# Shaping a minibinder for cytochrome c oxidase assembly factor 6 homolog

How does a small protein grip a surface where aromatic rings sit among lysines and arginines? Rings invite nonpolar packing, while their charged neighbours need water or polar partners. This site on cytochrome c oxidase assembly factor 6 homolog, from Rhabditomorpha, poses both demands at once.

The target sequence is: MSQPEPSLKSERRKCYEARDKYVDCIDKFLAQGKNEQEAEKACRAERKEFNGDCPTSWVNHFIRKYQFERYKKTLAEQGVNIADKNALSE

The starting minibinder, 79 residues long, is: MEEEEEELSDEEVKKLEKLSERVQEKIDRKRAQGKISQSELDSIESKIFKMWDKLIDRMGSPEEFKRELEEMLKILDRN

Computed backbone of the complex, before any changes:
Amino acid sequence: MSQPEPSLKSERRKCYEARDKYVDCIDKFLAQGKNEQEAEKACRAERKEFNGDCPTSWVNHFIRKYQFERYKKTLAEQGVNIADKNALSE
Amino acid sequence: MEEEEEELSDEEVKKLEKLSERVQEKIDRKRAQGKISQSELDSIESKIFKMWDKLIDRMGSPEEFKRELEEMLKILDRN
């Protein structure tokens, strides 16, 4: 069942807390050298709580934002930026 | 005490998601053509993420977000 858009601050806070637990879990396993699939598997419980505490559209947004920010950090660490990756794909 | 829903409907959120996807598709095409820089991509993506954050926090309106997405589409269609 999809949840309606929360109107109470306490419900939004619960969603944000679940988001943060999920992101922290993913960050933890990636720092250990796991890939995204391995980290996602290890954080299934956190992802399930995140999905249940937030509307689906919010979950999609938060995950896309997190992945984008992490992708930029990864490229900076490797000395590669998005422009280089775009030129390579051509 | 029953919670009172924001005036933000599920239908409006779905329309905004579809518009956001259309912007992403056009960015992907321009990136494949070499017509969009990382600076331009970051500006568009950051604005979309900021507008989503505002909508979720009840600090923005779906009408404002829709206008921003439609403006992005017009700019991407011209170039």

Nothing here is measured in a lab: every structure and every outcome is a computed prediction.

At the start, the binder's second helix lies against target Y16 and a stretch from W58 to F68. Each trial mutates the working design, meaning the best one so far.

## F49->W

What does a larger ring do at binder position 49, in the second helix?

It is predicted to be harmful. F49 nestles among target H61, R64, K65 and F68, whereas the tryptophan variant cannot be placed reliably. The double ring may be too bulky here, and F49 stays.

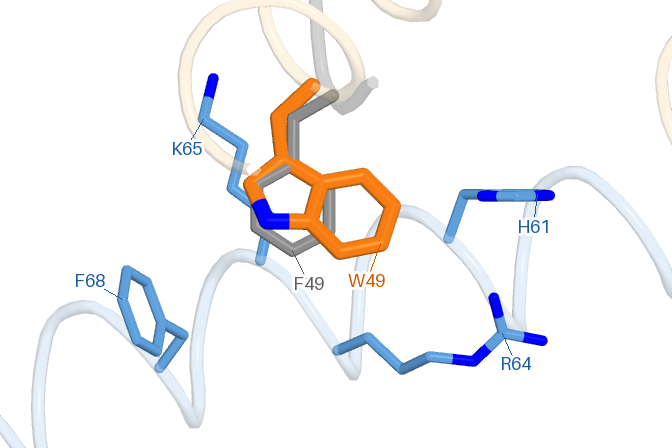
F49->W beside target H61, R64, K65 and F68, with the old side chain gray, the new one orange and target residues blue. In every panel, a dashed line is a polar contact in that particular model; only those that persist from model to model count as bonds in the text.

## D57->F

How does phenylalanine fare in place of the aspartate ending the binder's second helix?

It scores below the working design and is dropped. D57 hydrogen-bonds to target Y16, which a phenylalanine side chain cannot do. Losing that bond is a plausible cause, though the variant's placement is uncertain.

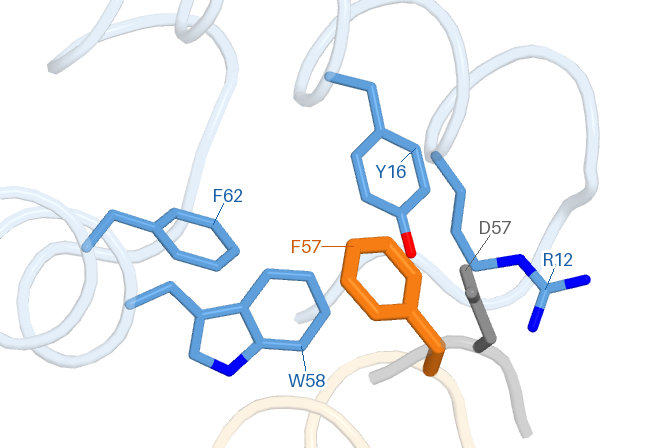
D57->F with target R12, Y16, W58 and F62.

## R31->H

What happens when histidine replaces R31 in the binder's first helix?

The modelled interface deteriorates, so arginine stays. R31 has no consistent target partner and the variant has no dependable pose, leaving the loss unexplained by contacts.

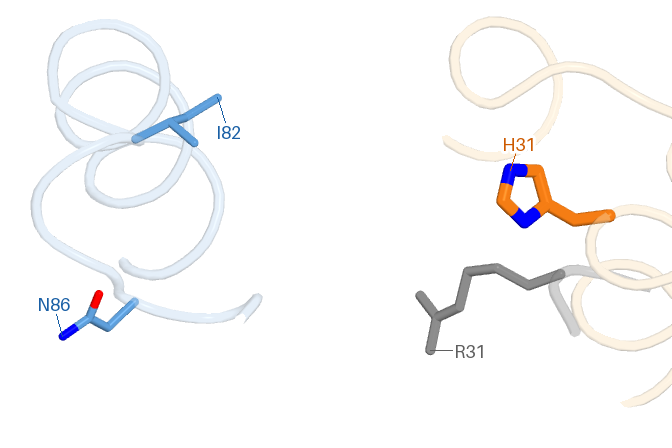
R31->H with target I82 and N86.

## E3->Y

Does tyrosine at position 3, in the binder's N-terminal loop, make a difference?

It is predicted to be harmless, but brings no gain and is not kept. E3 makes no lasting target contact, and the variant's position is too uncertain to assign the ring any.

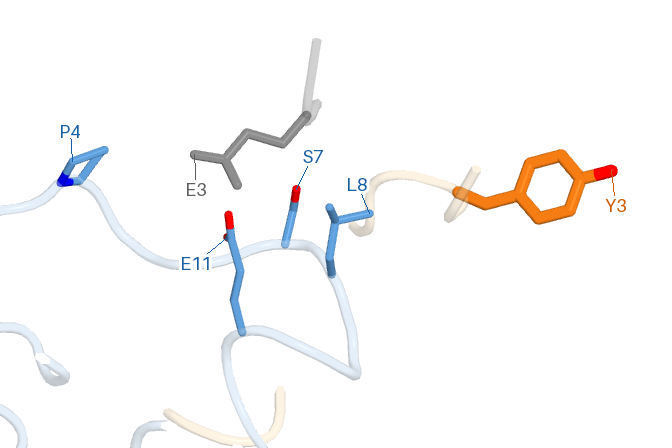
E3->Y laid onto the earlier design's pose, near target P4, S7, L8 and E11.

## E68->R

What comes of reversing a charge in the binder's third helix?

The modelled interface improves, and R68 joins the working design. Neither side chain touches the target consistently, but the pose shifts and binder D57 now packs against target Y16. The benefit appears to be indirect.

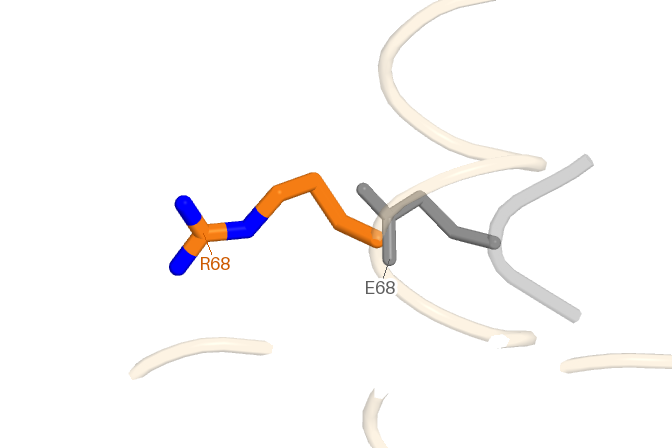
E68->R, with no target residue near enough to draw.

## E5->G/E45->Q

How does the binder fare with glycine at loop position 5 and glutamine at position 45 of its second helix?

The pair is predicted to be harmful and is discarded. Binder E5 has no regular partner at this stage, while E45 rests against target F68. The variant yields no trustworthy pose, and neither mutation can be blamed alone.

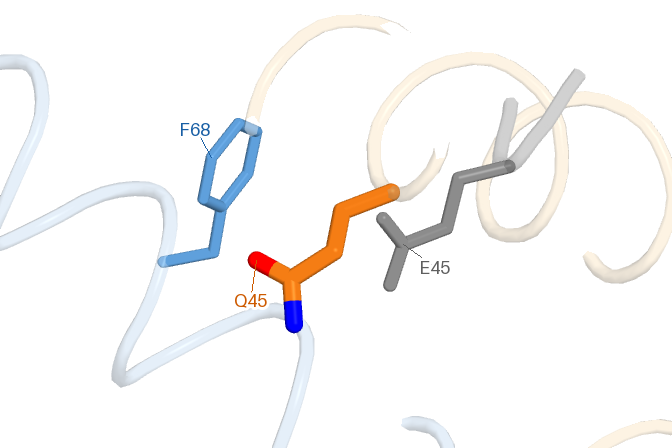
E45->Q beside target F68.

## F49->D

What if binder position 49 offers an acid to the nearby basic residues?

The variant scores far below the working design and is dropped. F49 packs against target H61, R64, K65 and F68, but with aspartate no clear arrangement emerges. This spot probably needs nonpolar cover for its rings and the carbon stems of its charged side chains.

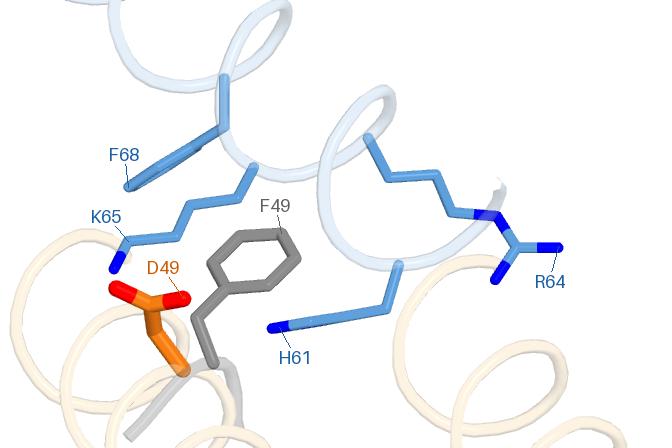
F49->D laid onto the earlier design's pose, among target H61, R64, K65 and F68.

## E3->V/E5->Q

What follows when two acids in the binder's N-terminal loop become valine and glutamine?

The modelled interface holds about level, and the working design stands. Neither position engages the target steadily before or after. The pose moves and binder D57 stops packing against target Y16, at no evident net cost.

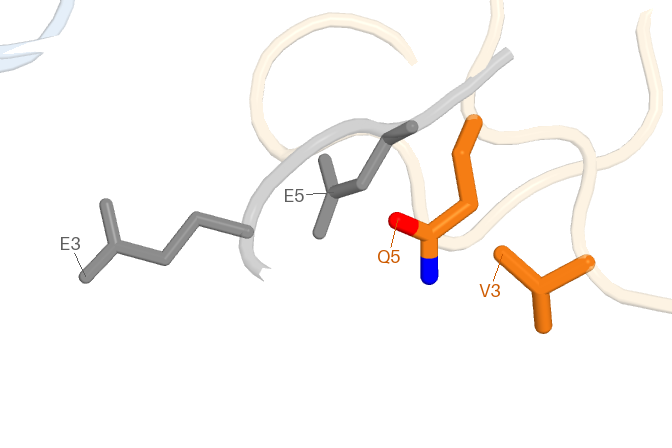
E3->V/E5->Q with the old binder laid onto the new pose and no target residue close enough to draw.

## E5->I/R31->Y

How do isoleucine in the binder's N-terminal loop and tyrosine in its first helix work together?

They are predicted to be very harmful, and neither is kept. Binder E5 has no stable contact and R31 only grazes target Y71, so the old contacts hardly explain the loss, and the new ones are unresolved. Both replacements of R31 accompany a decline, hinting that arginine matters, though isoleucine may contribute here.

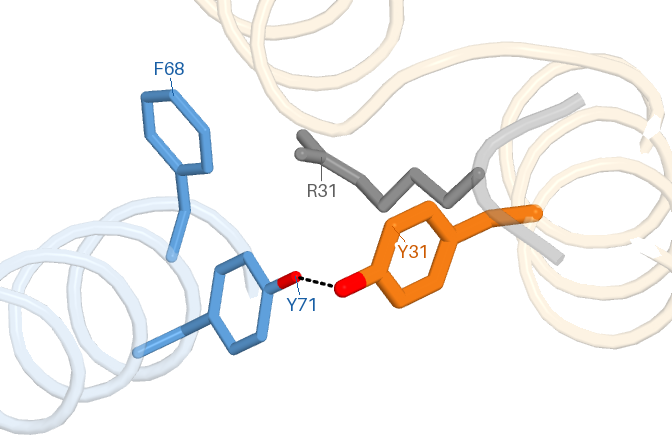
R31->Y near target F68 and Y71.

## E7->R/K47->R

What do arginines bring to binder loop position 7 and second-helix position 47?

The modelled interface improves greatly, and both are carried forward. Unlike E7, R7 packs against target E5 and S7, while position 47 remains without a steady partner. Binder E5 gains a backbone-to-backbone hydrogen bond with target S7 and packing against K9. Binder R58 forms a salt bridge with target E5, although D57 loses its packing against target Y16.

Reversing a charge in this very acidic binder loop may help it settle beside the target's N-terminal loop, but neither mutation is tested alone.

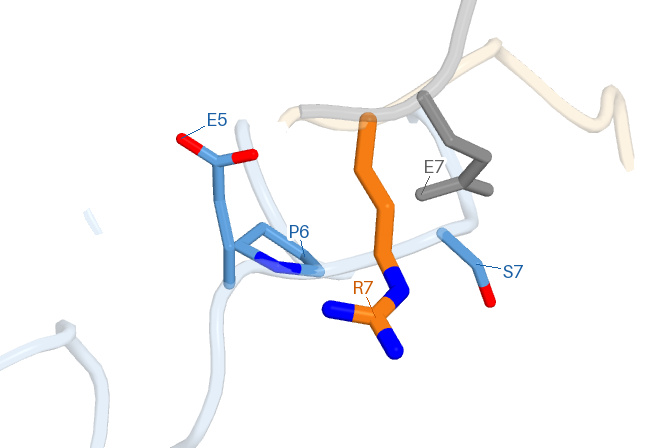
E7->R by target E5, P6 and S7, with the old binder laid onto the new pose.

## I56->F

Does a ring at position 56 of the binder's second helix suit its aromatic neighbours?

It scores far below the working design, so isoleucine stays. I56 touches target Y16, W58, H61 and F62, and phenylalanine keeps all but Y16. New hydrogen bonds, from binder R31 to target Y71 and binder S46 to target K72, do not compensate. The compact, branched side chain seems to fit this cluster better.

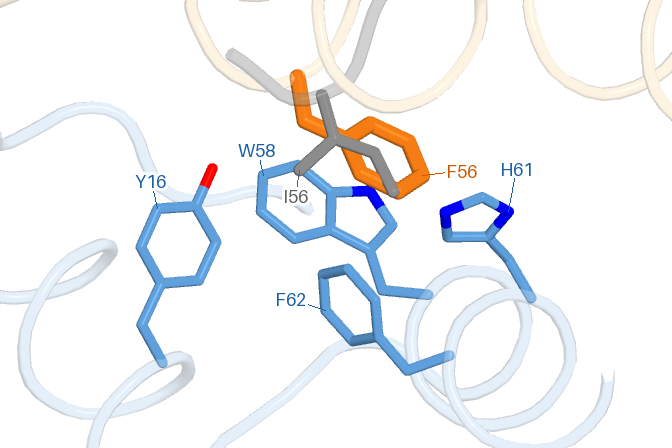
I56->F among target Y16, W58, H61 and F62.

## K15->R/K50->T

What is the effect of turning lysines in the binder's first and second helices into arginine and threonine?

The pair is predicted to be harmless, with no advantage, and is not adopted. Neither position holds a target contact before or after, which fits the unchanged result.

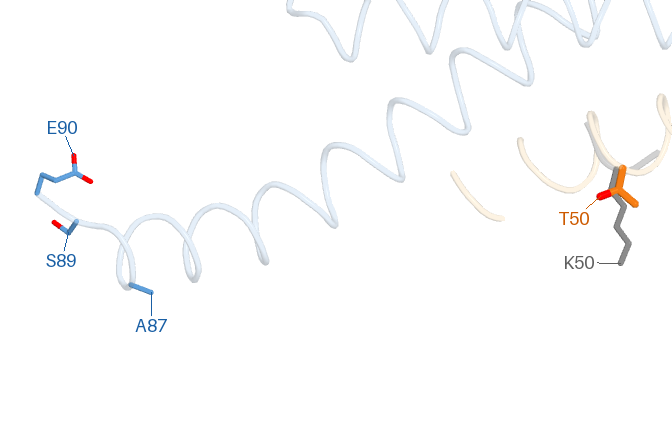
K50->T with target A87, S89 and E90.

## D42->F/F49->L

What if the binder's second helix gains a ring at position 42 and trades the one at 49 for leucine?

This variant scores above the working design and replaces it. D42 touches only target F68, whereas F42 reaches F68, K72, L75 and A83. L49 retains the packing against target H61, R64, K65 and F68. Broader nonpolar contact at 42 is a plausible reason, though leucine may also fit better.

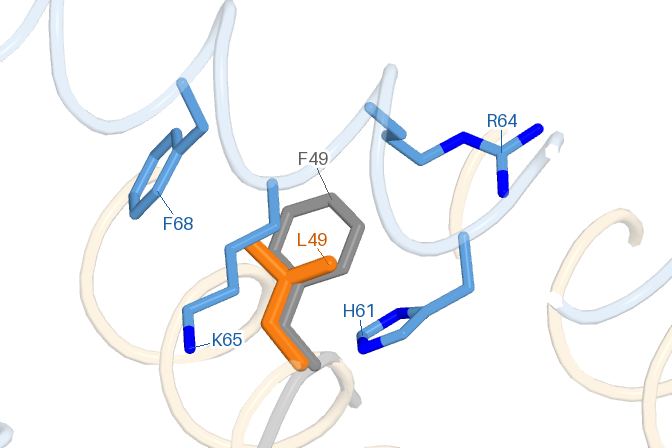
F49->L against target H61, R64, K65 and F68.

## S46->G

Does removing a small side chain from the binder's second helix matter?

The modelled interface deteriorates, and serine stays. S46 brushes target F68 and K72, while glycine brushes only F68. Binder S39 gains a hydrogen bond to the backbone of target A83, but binder E17 loses its hold on target S57 and N60. Glycine may loosen the helix, with effects beyond its own position.

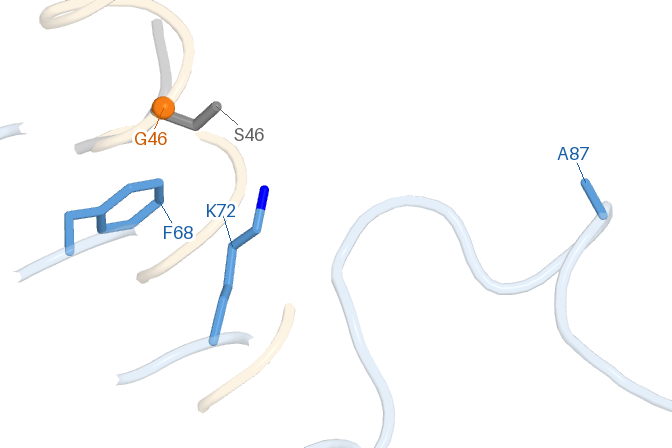
S46->G near target F68, K72 and A87.

## E21->I

How does isoleucine compare with glutamate at position 21 of the binder's first helix?

It is predicted to be helpful and enters the working design. E21 only skims target R64, and I21 makes no regular contact, but binder E45 now forms a salt bridge with R64. Removing a competing acid may free that arginine to pair with E45.

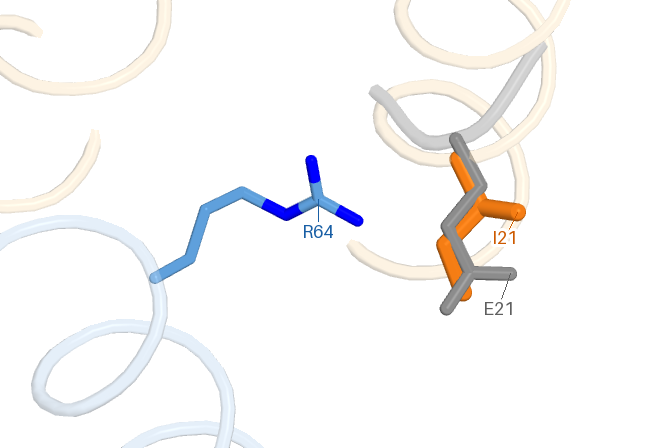
E21->I near target R64.

## E5->D/W52->M

What results from a shorter acid in the binder's N-terminal loop and methionine in its second helix?

The pair scores below the working design and is set aside. Binder E5 shares a backbone hydrogen bond with target S7, packs against L8, K9 and R12, and forms a salt bridge with R12. D5 keeps none of this. The pose shifts, binder E3 loses its backbone bond to target K9, and R7 loses its bond to target E5 and its packing on S7.

M52 still touches target H61, as W52 does. The contacts suggest that aspartate is too short, but methionine may share the blame.

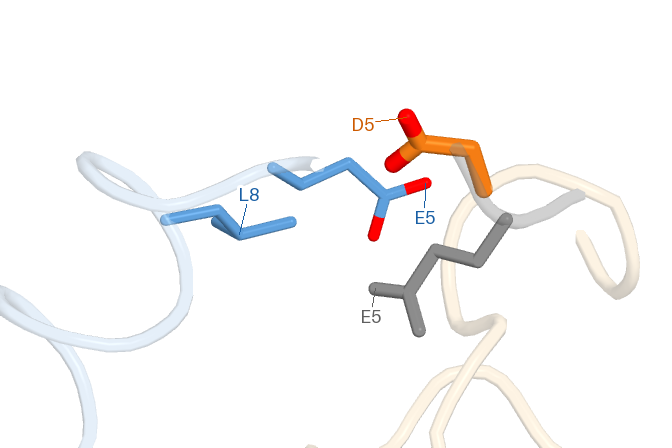
E5->D near target E5 and L8, with the old binder laid onto the new pose.

## What does this target want from a binder?

The best design carries E7->R/E21->I/D42->F/K47->R/F49->L/E68->R. It scores far above the start, and its interface is predicted with confidence.

Its sequence is: MEEEEERLSDEEVKKLEKLSIRVQEKIDRKRAQGKISQSELFSIESRILKMWDKLIDRMGSPEEFKRRLEEMLKILDRN

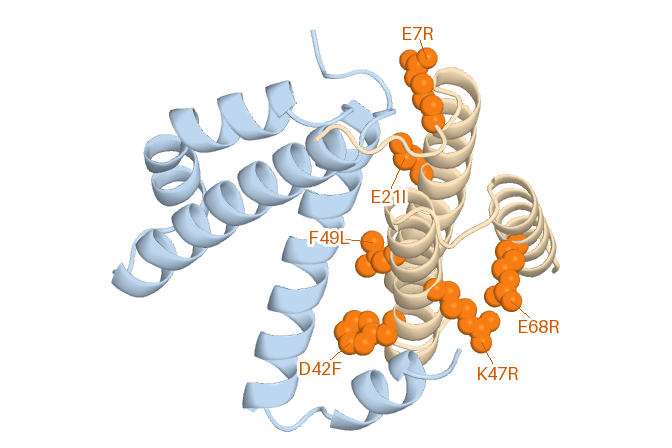
The whole final complex, with the target pale blue, the binder pale orange and side chains that differ from the start as orange spheres.

The predictions favor a second helix with well-fitted nonpolar side chains: F42 against target F68, Y71, K72 and L75, L49 against H61, K65 and F68, W52 against H61, and I56 in the aromatic cluster around W58.

They also favor polar partners around that core. Binder E45, D53 and D57 form salt bridges with target R64, K65 and R12, respectively, and binder E17 hydrogen-bonds to target S57 and N60. The binder's N-terminal loop extends the interface through backbone hydrogen bonds, with a long acid at 5 and arginine at 7. Support for R7, F42 and L49 comes only from paired mutations.

In the binder, the predictions argue against tryptophan and especially aspartate at 49, phenylalanine at 56 or 57, glycine at 46, and probably the loss of R31. Overall, they favor nonpolar side chains sized to the aromatic patches, with acids placed where they can reach the target's charged tips.